# Designing an antibody Fv against an archaeal HMA domain

The target is the HMA domain-containing protein from Archaea: MPPERVVFAIRGLECASCAIDVGRALERIPGILEVNINYVIDKGYVEFDPARISWEVVSKALADRGYAAVRTR

The starting Fv, with heavy chain (HC) and light chain (LC) each numbered sequentially: VH: EVQLQESGPSLVKPSQTLSLTCSVTGVLAEDHHLNWIRKFPGNKFEYMGYINVFGEIYYNPSLKSRISFTRDTSKNQFYLKLNSVTTEDTATYYCAIRTFRIWGAGTTVTVSS VL: DVVMTQSPVSLPVSLGDQASISCRSSQSYVDSDDDIYVHWFLQKPGQSPKLLIYKDSNRASGVPDRFSGSGSGTDFTFKISRVEAEDLGVYFCFQKSYYSYTFGGGTKLEIK

Structure prediction before any mutation:
């Protein structure tokens, strides 16, 4: 299966270092392939292996850390 | 079918600027995190950097002073410029997306007077 | 920056042999908070590189189970359990973290 790609809006980011921490935390999830978190525009991008993880799992991982995320693409 | 194709000059003189294009078909360039990689003679690869979905750029520190990436979403193309080339920049240049699962065929550039 | 030292440079084998390729990173992480992940690629003669293993041990889609990866910390290993003729080419490891990207020097897998 090809990688699934999601662009999402994210709330709860209060600083640039918080965005970096979120990106590193998501990268630790086994099925995550690429992560970009942009604090300035409150958006994120993730590529993942859909055989190993789903957007719902990623969204929950963000919510558990206090960040509301909504898929926009 | 998603395809990438690199294009540009096959020969560049030392001190000039190398300009390459990565053309994307089958998907929108603006939706992709695009990587640039080069392979030197002797089977040595170097990661050059990326331009991501948001237009943010990472440059390999060894190239940062000489390299720039841009894109033109209306043409579905990504661009690489490498200034002040030397013979050590002779390589095959690749673009890749989808976390290195889709690569272009590569374009070979020789830097020689 | 993270340096990846790949060995051997050339690996002569007979068909059916097991092959093992090693990469060692100069650091186990970048800036304490940025973990290192290793990917493995094959470039066959006349072809573009192909991703085989991502994030140390995960096979990419369509990659046969004779290919495997393992490792942690600074030591990473790629193995082919039984080499086939289609496996010949240059293998390379690639370290990827959130902010660091480095290739190993490559290993040419060739017939004795």
């Amino acid at each position: 299966m090809p990688p699934e790609r999601v662009v999402f809006a994210i709330r709860g980011l209060e600083c640039a270092s918080c965005a970096i921490d979120v990106g590193r935390a998501l990268e630790r999830i086994p099925g995550i392939l690429e992560v970009n978190i942009n604090y300035v525009i409150d958006k994120g991008y993730v590529e993942f292996d859909p055989a190993r993880i789903s957007w719902e799992v990623v969204s929950k991982a963000l919510a558990d850390r206090g960040y509301a995320a909504v898929r926009t693409r | 079918e998603v395809q990438l194709q690199e294009s540009g000059p096959s020969l560049v003189k030392p001190s000039q600027t190398l300009s390459l294009t990565c053309s994307v078909t089958g998907v929108l360039a603006e939706d992709h995190h695009l990587n640039w990689i080069r392979k030197f003679p002797g089977n040595k690869f170097e990661y050059m950097g990326y331009i991501n979905v948001f237009g943010e750029i990472y440059y390999n520190p060894s190239l940062k002073s000489r390299i720039s990436f841009t894109r033109d979403t209306s043409k579905n193309q990504f661009y690489l410029k490498l200034n002040s080339v030397t013979t050590e920049d002779t390589a095959t240049y690749y673009c890749a997306i989808r976390t290195f699962r889709i690569w272009g065929a590569g374009t070979t550039v020789t830097v020689s007077s | 920056d993270v340096v990846m030292t790949q060995s051997p440079v050339s690996l002569p084998v007979s068909l059916g042999d097991q092959a093992s390729i090693s990469c060692r990173s100069s650091q186990s992480y970048v800036d304490s908070d940025d973990d290192i992940y290793v990917h493995w690629f094959l470039q066959k003669p006349g072809q573009s590189p192909k991703l085989l293993i991502y994030k140390d041990s995960n096979r990419a889609s369509g990659v046969p189970d004779r290919f495997s990866g393992s490792g942690s910390g600074t030591d990473f290993t790629f193995k082919i359990s039984r080499v086939e003729a289609e496996d010949l080419g240059v293998y390379f490891c690639f370290q990827k973290s959130y902010y660091s990207y480095t290739f190993g020097g490559g290993t040419k897998l060739e017939i004795k």

Every structure and binding outcome here is a computed prediction, and none has been measured.

## CDR-H3 and the target's N-terminus

The first round, HC R101T, is computed to be strongly favorable. Arginine and threonine both rest against target P3, so the differences lie mostly next door. HC R98 escapes a close like-charge encounter with target R5, settles against that residue instead, and hydrogen bonds to the backbone of target P3. Shedding a long, positive side chain plausibly helps the loop fit this arginine-bearing surface. The variant becomes the parent, the design that new changes are built on and compared with.

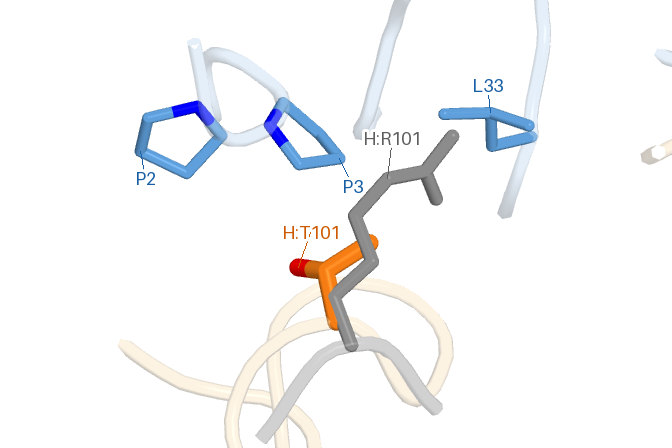
HC R101T beside target P2, P3 and L33, with the old side chain gray, the new one orange and the target's residues blue. Only one of the repeated predictions is pictured each time, with dashes for its possible hydrogen bonds; the discussion ignores those that don't recur across predictions.

LC Y54V+S61G comes next, and is computed to be strongly unfavorable. In the parent, the framework residue LC Y54 lies against target L33 and D49 and hydrogen bonds to D49 and R52, while LC S61 in CDR-L2 bonds to the backbone of target M1. Valine and glycine lack the hydroxyls for those bonds. The variant yields no reliable bound structure, and the blame can't be divided between the changes.

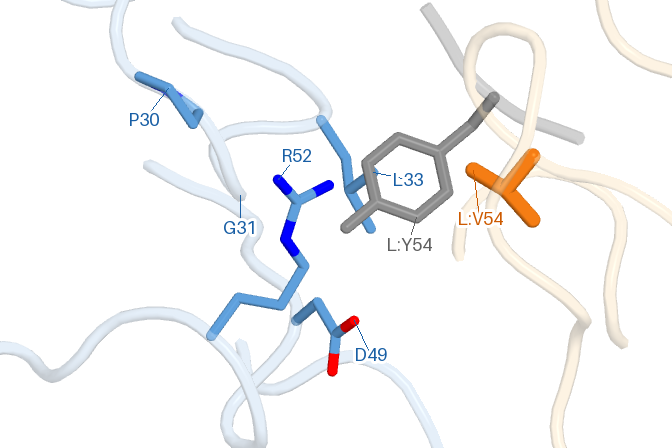
LC Y54V with target P30, G31, L33, D49 and R52.

The pair HC R98G+LC Y98G also computes as heavily unfavorable. Glycine at HC 98 gives up the contacts with target P3 and R5 and only grazes Y45 and E47. In CDR-L3, glycine abandons the tyrosine's hold on target I20 and R24. Neighbors pick up some new contacts, but these apparently can't replace the large side chains.

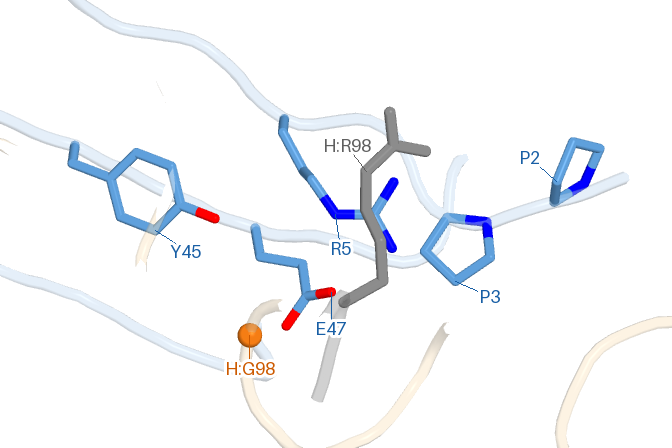
HC R98G with target P2, P3, R5, Y45 and E47.

HC T99S is computed to be favorable and becomes the new parent. Like threonine, serine touches target L33 and hydrogen bonds to target E47 through both backbone and side chain. Since the contacts are the same, they don't explain the gain, though dropping a methyl group may ease the loop's fit.

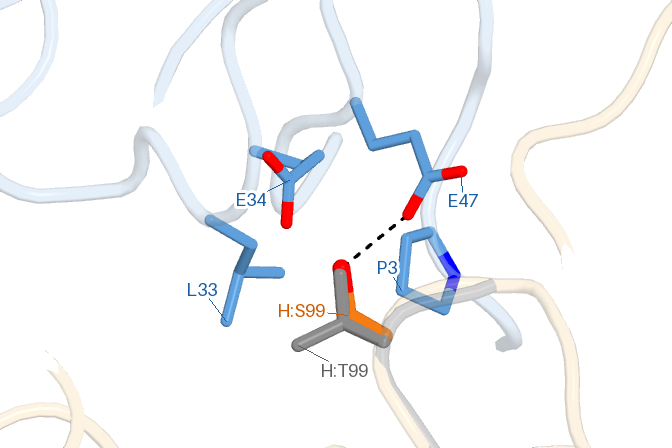
HC T99S with target P3, L33, E34 and E47.

## The target's sheet and helix edge

For HC V53W+LC K55N, the computed result is strongly unfavorable. In CDR-H2, tryptophan keeps valine's contact with target Y45 and adds V7, but neighboring HC N52 loses target N36 and HC F54 loses Y45. In CDR-L2, lysine bonds to the backbone of target E27, I29 and I32; asparagine trades I29 for L33. Crowding by the big ring could be responsible, as could removing a positive charge from the end of a helix, where backbone carbonyls welcome one.

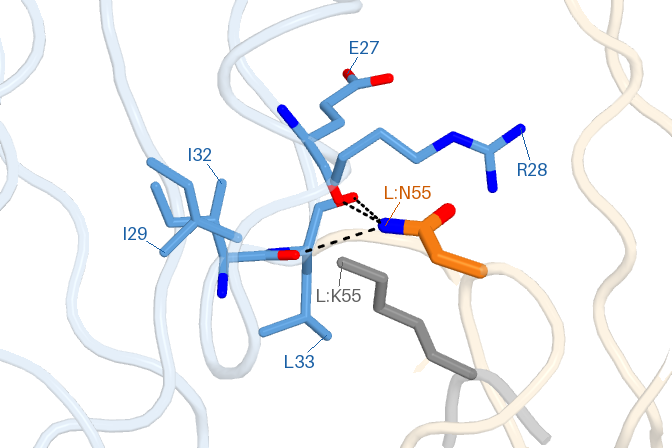
LC K55N with target E27, R28, I29, I32 and L33.

A round in CDR-H1, HC E30D+H33Q, is computed to be unfavorable. Either acid at HC 30 only brushes target R73. Glutamine at HC 33 preserves histidine's contact with target E34 and its hydrogen bond to N36, but lets go of Y45. HC R98 also loses its bond to target P3 and its contact with R5. The contacts cast suspicion on H33Q, although it isn't tested alone.

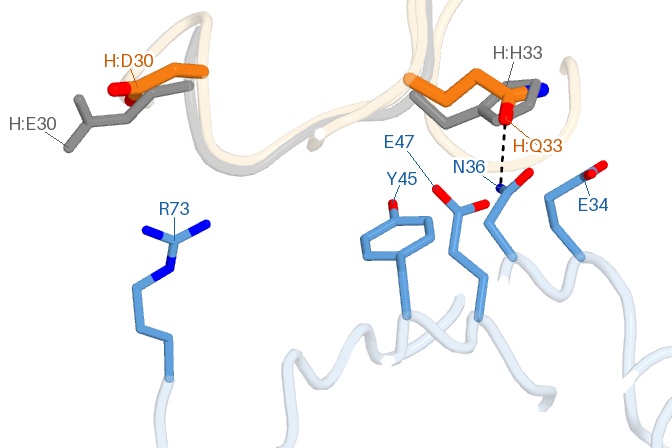
HC H33Q and E30D with target E34, N36, Y45, E47 and R73.

With HC E30R+LC Y37Q, the prediction is sharply unfavorable. The new arginine sits against target R73, putting like charges together. In CDR-L1, glutamine fails to maintain the tyrosine's contact with target E27, and the salt bridge from LC D35 to target R28 disappears. Repulsion and a loosened hold on the helix are both plausible causes.

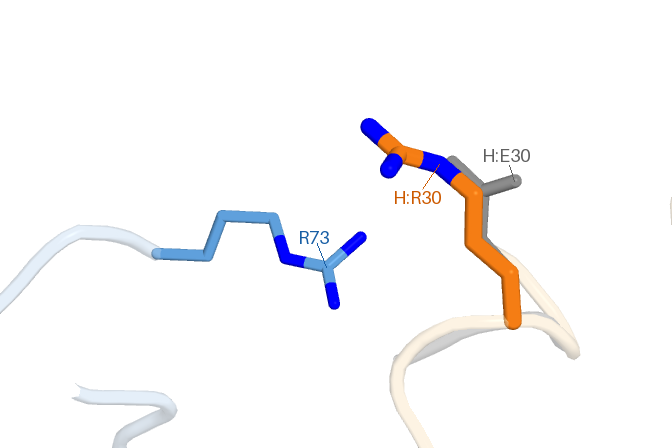
HC E30R next to target R73.

HC R98Y+LC R59Y is computed to be neutral, so the parent stays. Tyrosine at HC 98 covers target P3 and R5 as arginine does, without the hydrogen bond to the P3 backbone, which suggests that bond is dispensable. LC 59, in CDR-L2, remains on the fringe near target D49.

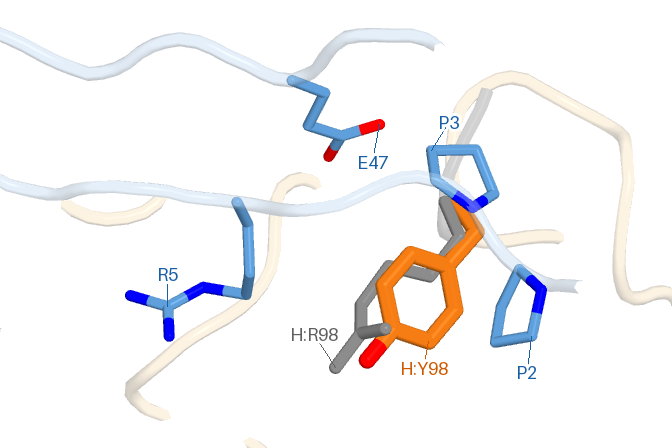
HC R98Y with target P2, P3, R5 and E47.

## The light chain around target E27 and D49

LC Y37F+Y54M is computed to be very unfavorable, and no dependable bound structure emerges. Phenylalanine retains the ring that meets target E27, dropping only the hydroxyl. Methionine can offer target L33 a greasy surface, but can't reproduce tyrosine's hydrogen bonds to target D49 and R52. This round alone doesn't separate the two.

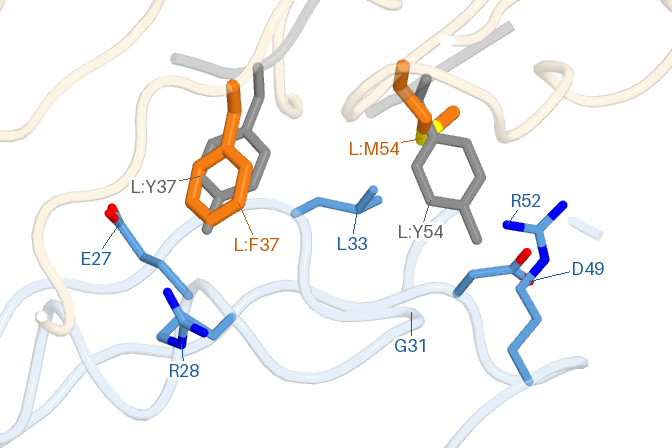
LC Y54M and Y37F with target E27, R28, G31, L33, D49 and R52.

The single change LC K96L, in CDR-L3, likewise computes as strongly unfavorable. The parent's lysine forms salt bridges with target E27 and E34, linking the helix to the sheet. With leucine, the complex can't be modelled with confidence. A hydrophobic side chain would leave those acids without their shared counter-charge, which likely explains the loss.

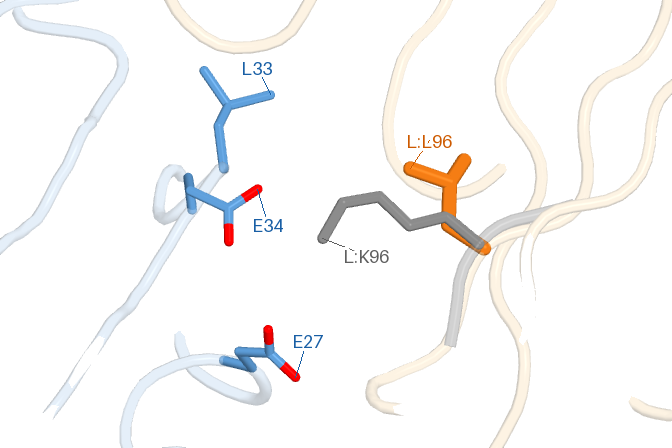
LC K96L, with the variant laid onto the parent's pose, beside target E27, L33 and E34.

Taken alone, LC Y37F is computed to be neutral and is not kept. Phenylalanine makes only glancing contact with target E27, yet the design holds up, so the hydroxyl seems optional. That points to Y54M as the likely trouble in the earlier pair, consistent with the poor result for the pair containing Y54V.

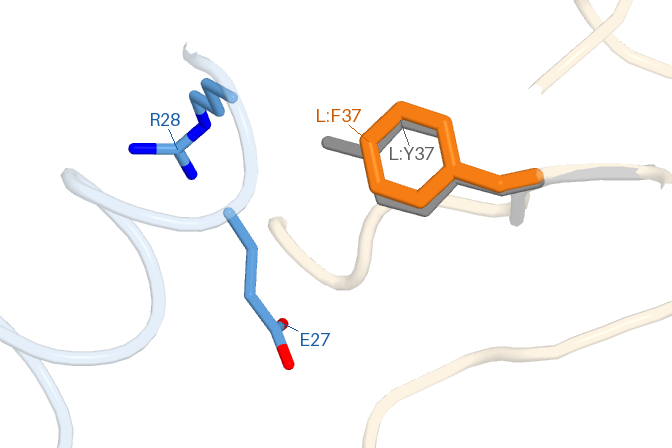
LC Y37F with target E27 and R28.

## The heavy chain along the target's strands

HC H33R makes no appreciable computed difference, and histidine stays. Arginine keeps the contacts with target E34, N36 and Y45 and adds a salt bridge to E34. Meanwhile, LC D33 and D34 end up near the like-charged target D21 and E27, perhaps offsetting that gain. Histidine and arginine both hold target Y45, whereas glutamine does not.

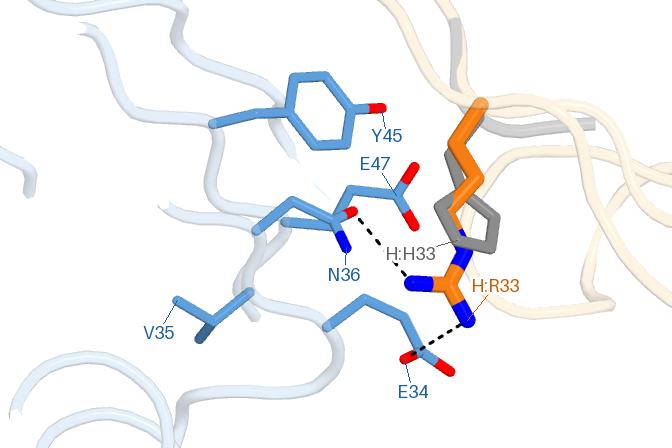
HC H33R with target E34, V35, N36, Y45 and E47.

The combination HC H32Y+R98L is computed to be favorable and takes over as parent. Tyrosine, like histidine, lies against target R5, offering it a broader ring. Leucine gives up the bond to the target P3 backbone but fits against P3, R5 and now E47. Snugger uncharged packing around R5 is a reasonable explanation. Neither change can claim the credit alone, and the neutral round with R98Y suggests that simply removing the charge isn't enough.

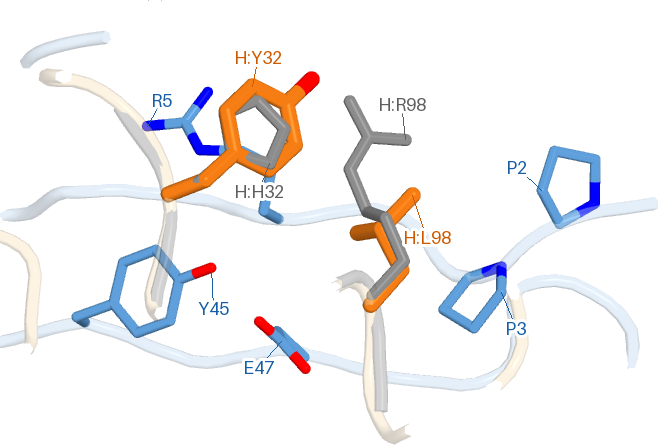
HC R98L and H32Y with target P2, P3, R5, Y45 and E47.

In CDR-H2, HC E56D computes as neutral and is left behind. The shorter acid still hydrogen bonds to target N38, so either length seems to serve. A salt bridge appears elsewhere, between LC D31 and target R24, without a clear benefit.

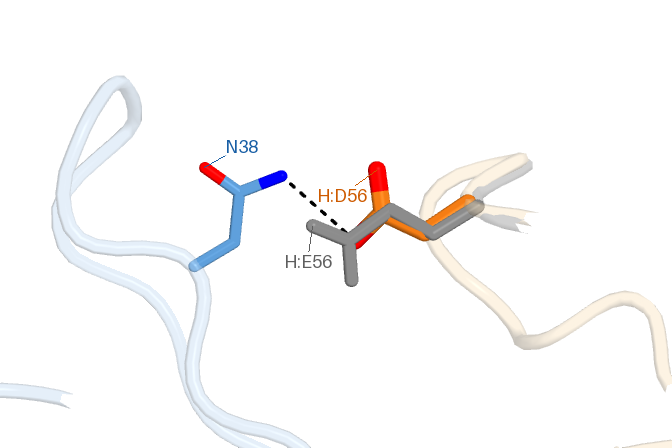
HC E56D next to target N38.

## CDR-H3 and CDR-L2 around target P3 and R52

HC T101H leaves the computed outcome essentially level, and threonine is retained. Histidine keeps the contact with target P3 and extends to L33. Since a larger but mostly uncharged residue is tolerated, the original arginine's drawback may be its charge or its long reach.

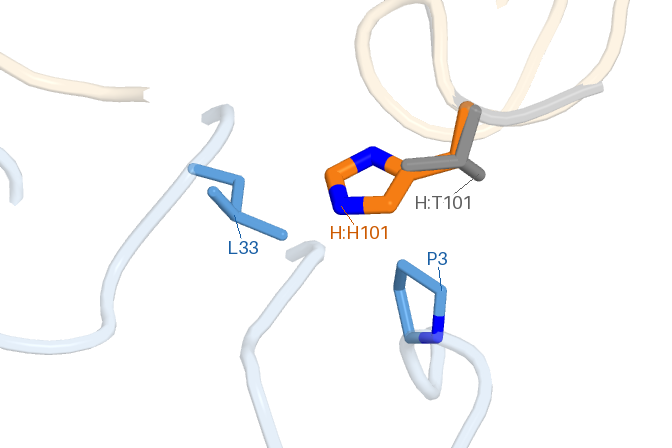
HC T101H with target P3 and L33.

HC L98R+S99G is computed to be strongly unfavorable. The restored arginine touches target P3 but misses R5 and E47. Glycine keeps the backbone hydrogen bond to target E47, while losing serine's side-chain bond to it and the contact with L33. Earlier parents accommodate arginine at HC 98, so the missing serine may matter, but the round doesn't isolate it.

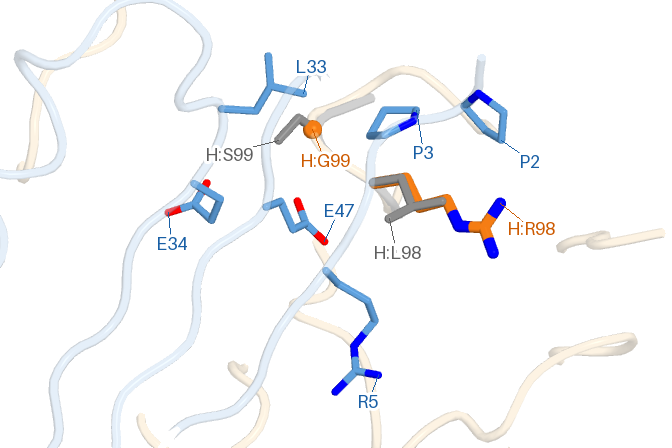
HC L98R and S99G with target P2, P3, R5, L33, E34 and E47.

For LC R59H, the computed effect is neutral, and the parent stands. Arginine just skims target R52, and histidine is similarly distant from D49 and R52. Some light-chain contacts with target R28 and L33 shift, to no evident effect. As with tyrosine earlier, this peripheral position seems to ask little of its side chain.

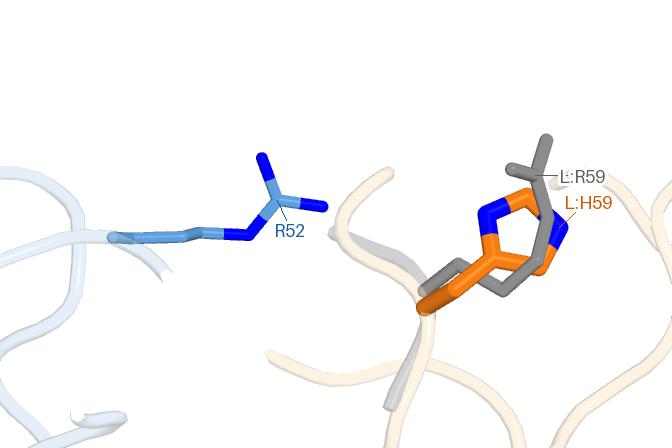
LC R59H near target R52.

## What this target wants

The best design overall comes from the HC H32Y+R98L round. It carries HC H32Y, R98L, T99S and R101T with the original light chain, has a confidently modelled interface, and is computed to be strongly favorable relative to the start.

Its sequence is: VH: EVQLQESGPSLVKPSQTLSLTCSVTGVLAEDYHLNWIRKFPGNKFEYMGYINVFGEIYYNPSLKSRISFTRDTSKNQFYLKLNSVTTEDTATYYCAILSFTIWGAGTTVTVSS VL: DVVMTQSPVSLPVSLGDQASISCRSSQSYVDSDDDIYVHWFLQKPGQSPKLLIYKDSNRASGVPDRFSGSGSGTDFTFKISRVEAEDLGVYFCFQKSYYSYTFGGGTKLEIK

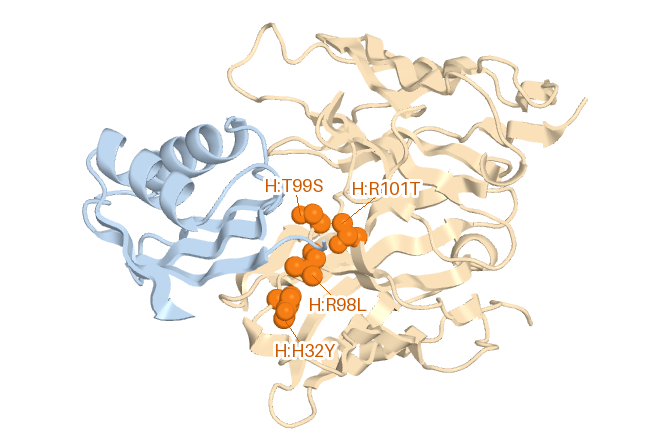
The whole final complex, with the target pale blue, the binder pale orange and the side chains that differ from the start as orange spheres.

Around target P3 and R5, the predictions favor uncharged packing: tyrosine at HC 32 together with leucine at HC 98, and threonine or histidine at HC 101. HC 99 does best with a small hydroxyl side chain for target E47. On the sheet, histidine or arginine at HC 33 spans target E34, N36 and Y45, and either acid at HC 56 serves N38. HC F54 and the salt bridge from HC D31 to target R73 also contribute contacts, though neither is varied.

On the light chain, the clearest predicted requirement is the positive charge of LC K96 between target E27 and E34. The predictions also favor keeping LC Y54 for target L33, D49 and R52. With evidence only from paired changes, they support LC K55 at the helix end and an aromatic ring at LC 37.

The things to avoid are a hydrophobic residue at LC 96 and arginine at HC 101. Paired changes also warn against a positive charge facing target R73, a bulky ring at HC 53, and glycine in place of the contacting side chains of CDR-H3 and CDR-L3.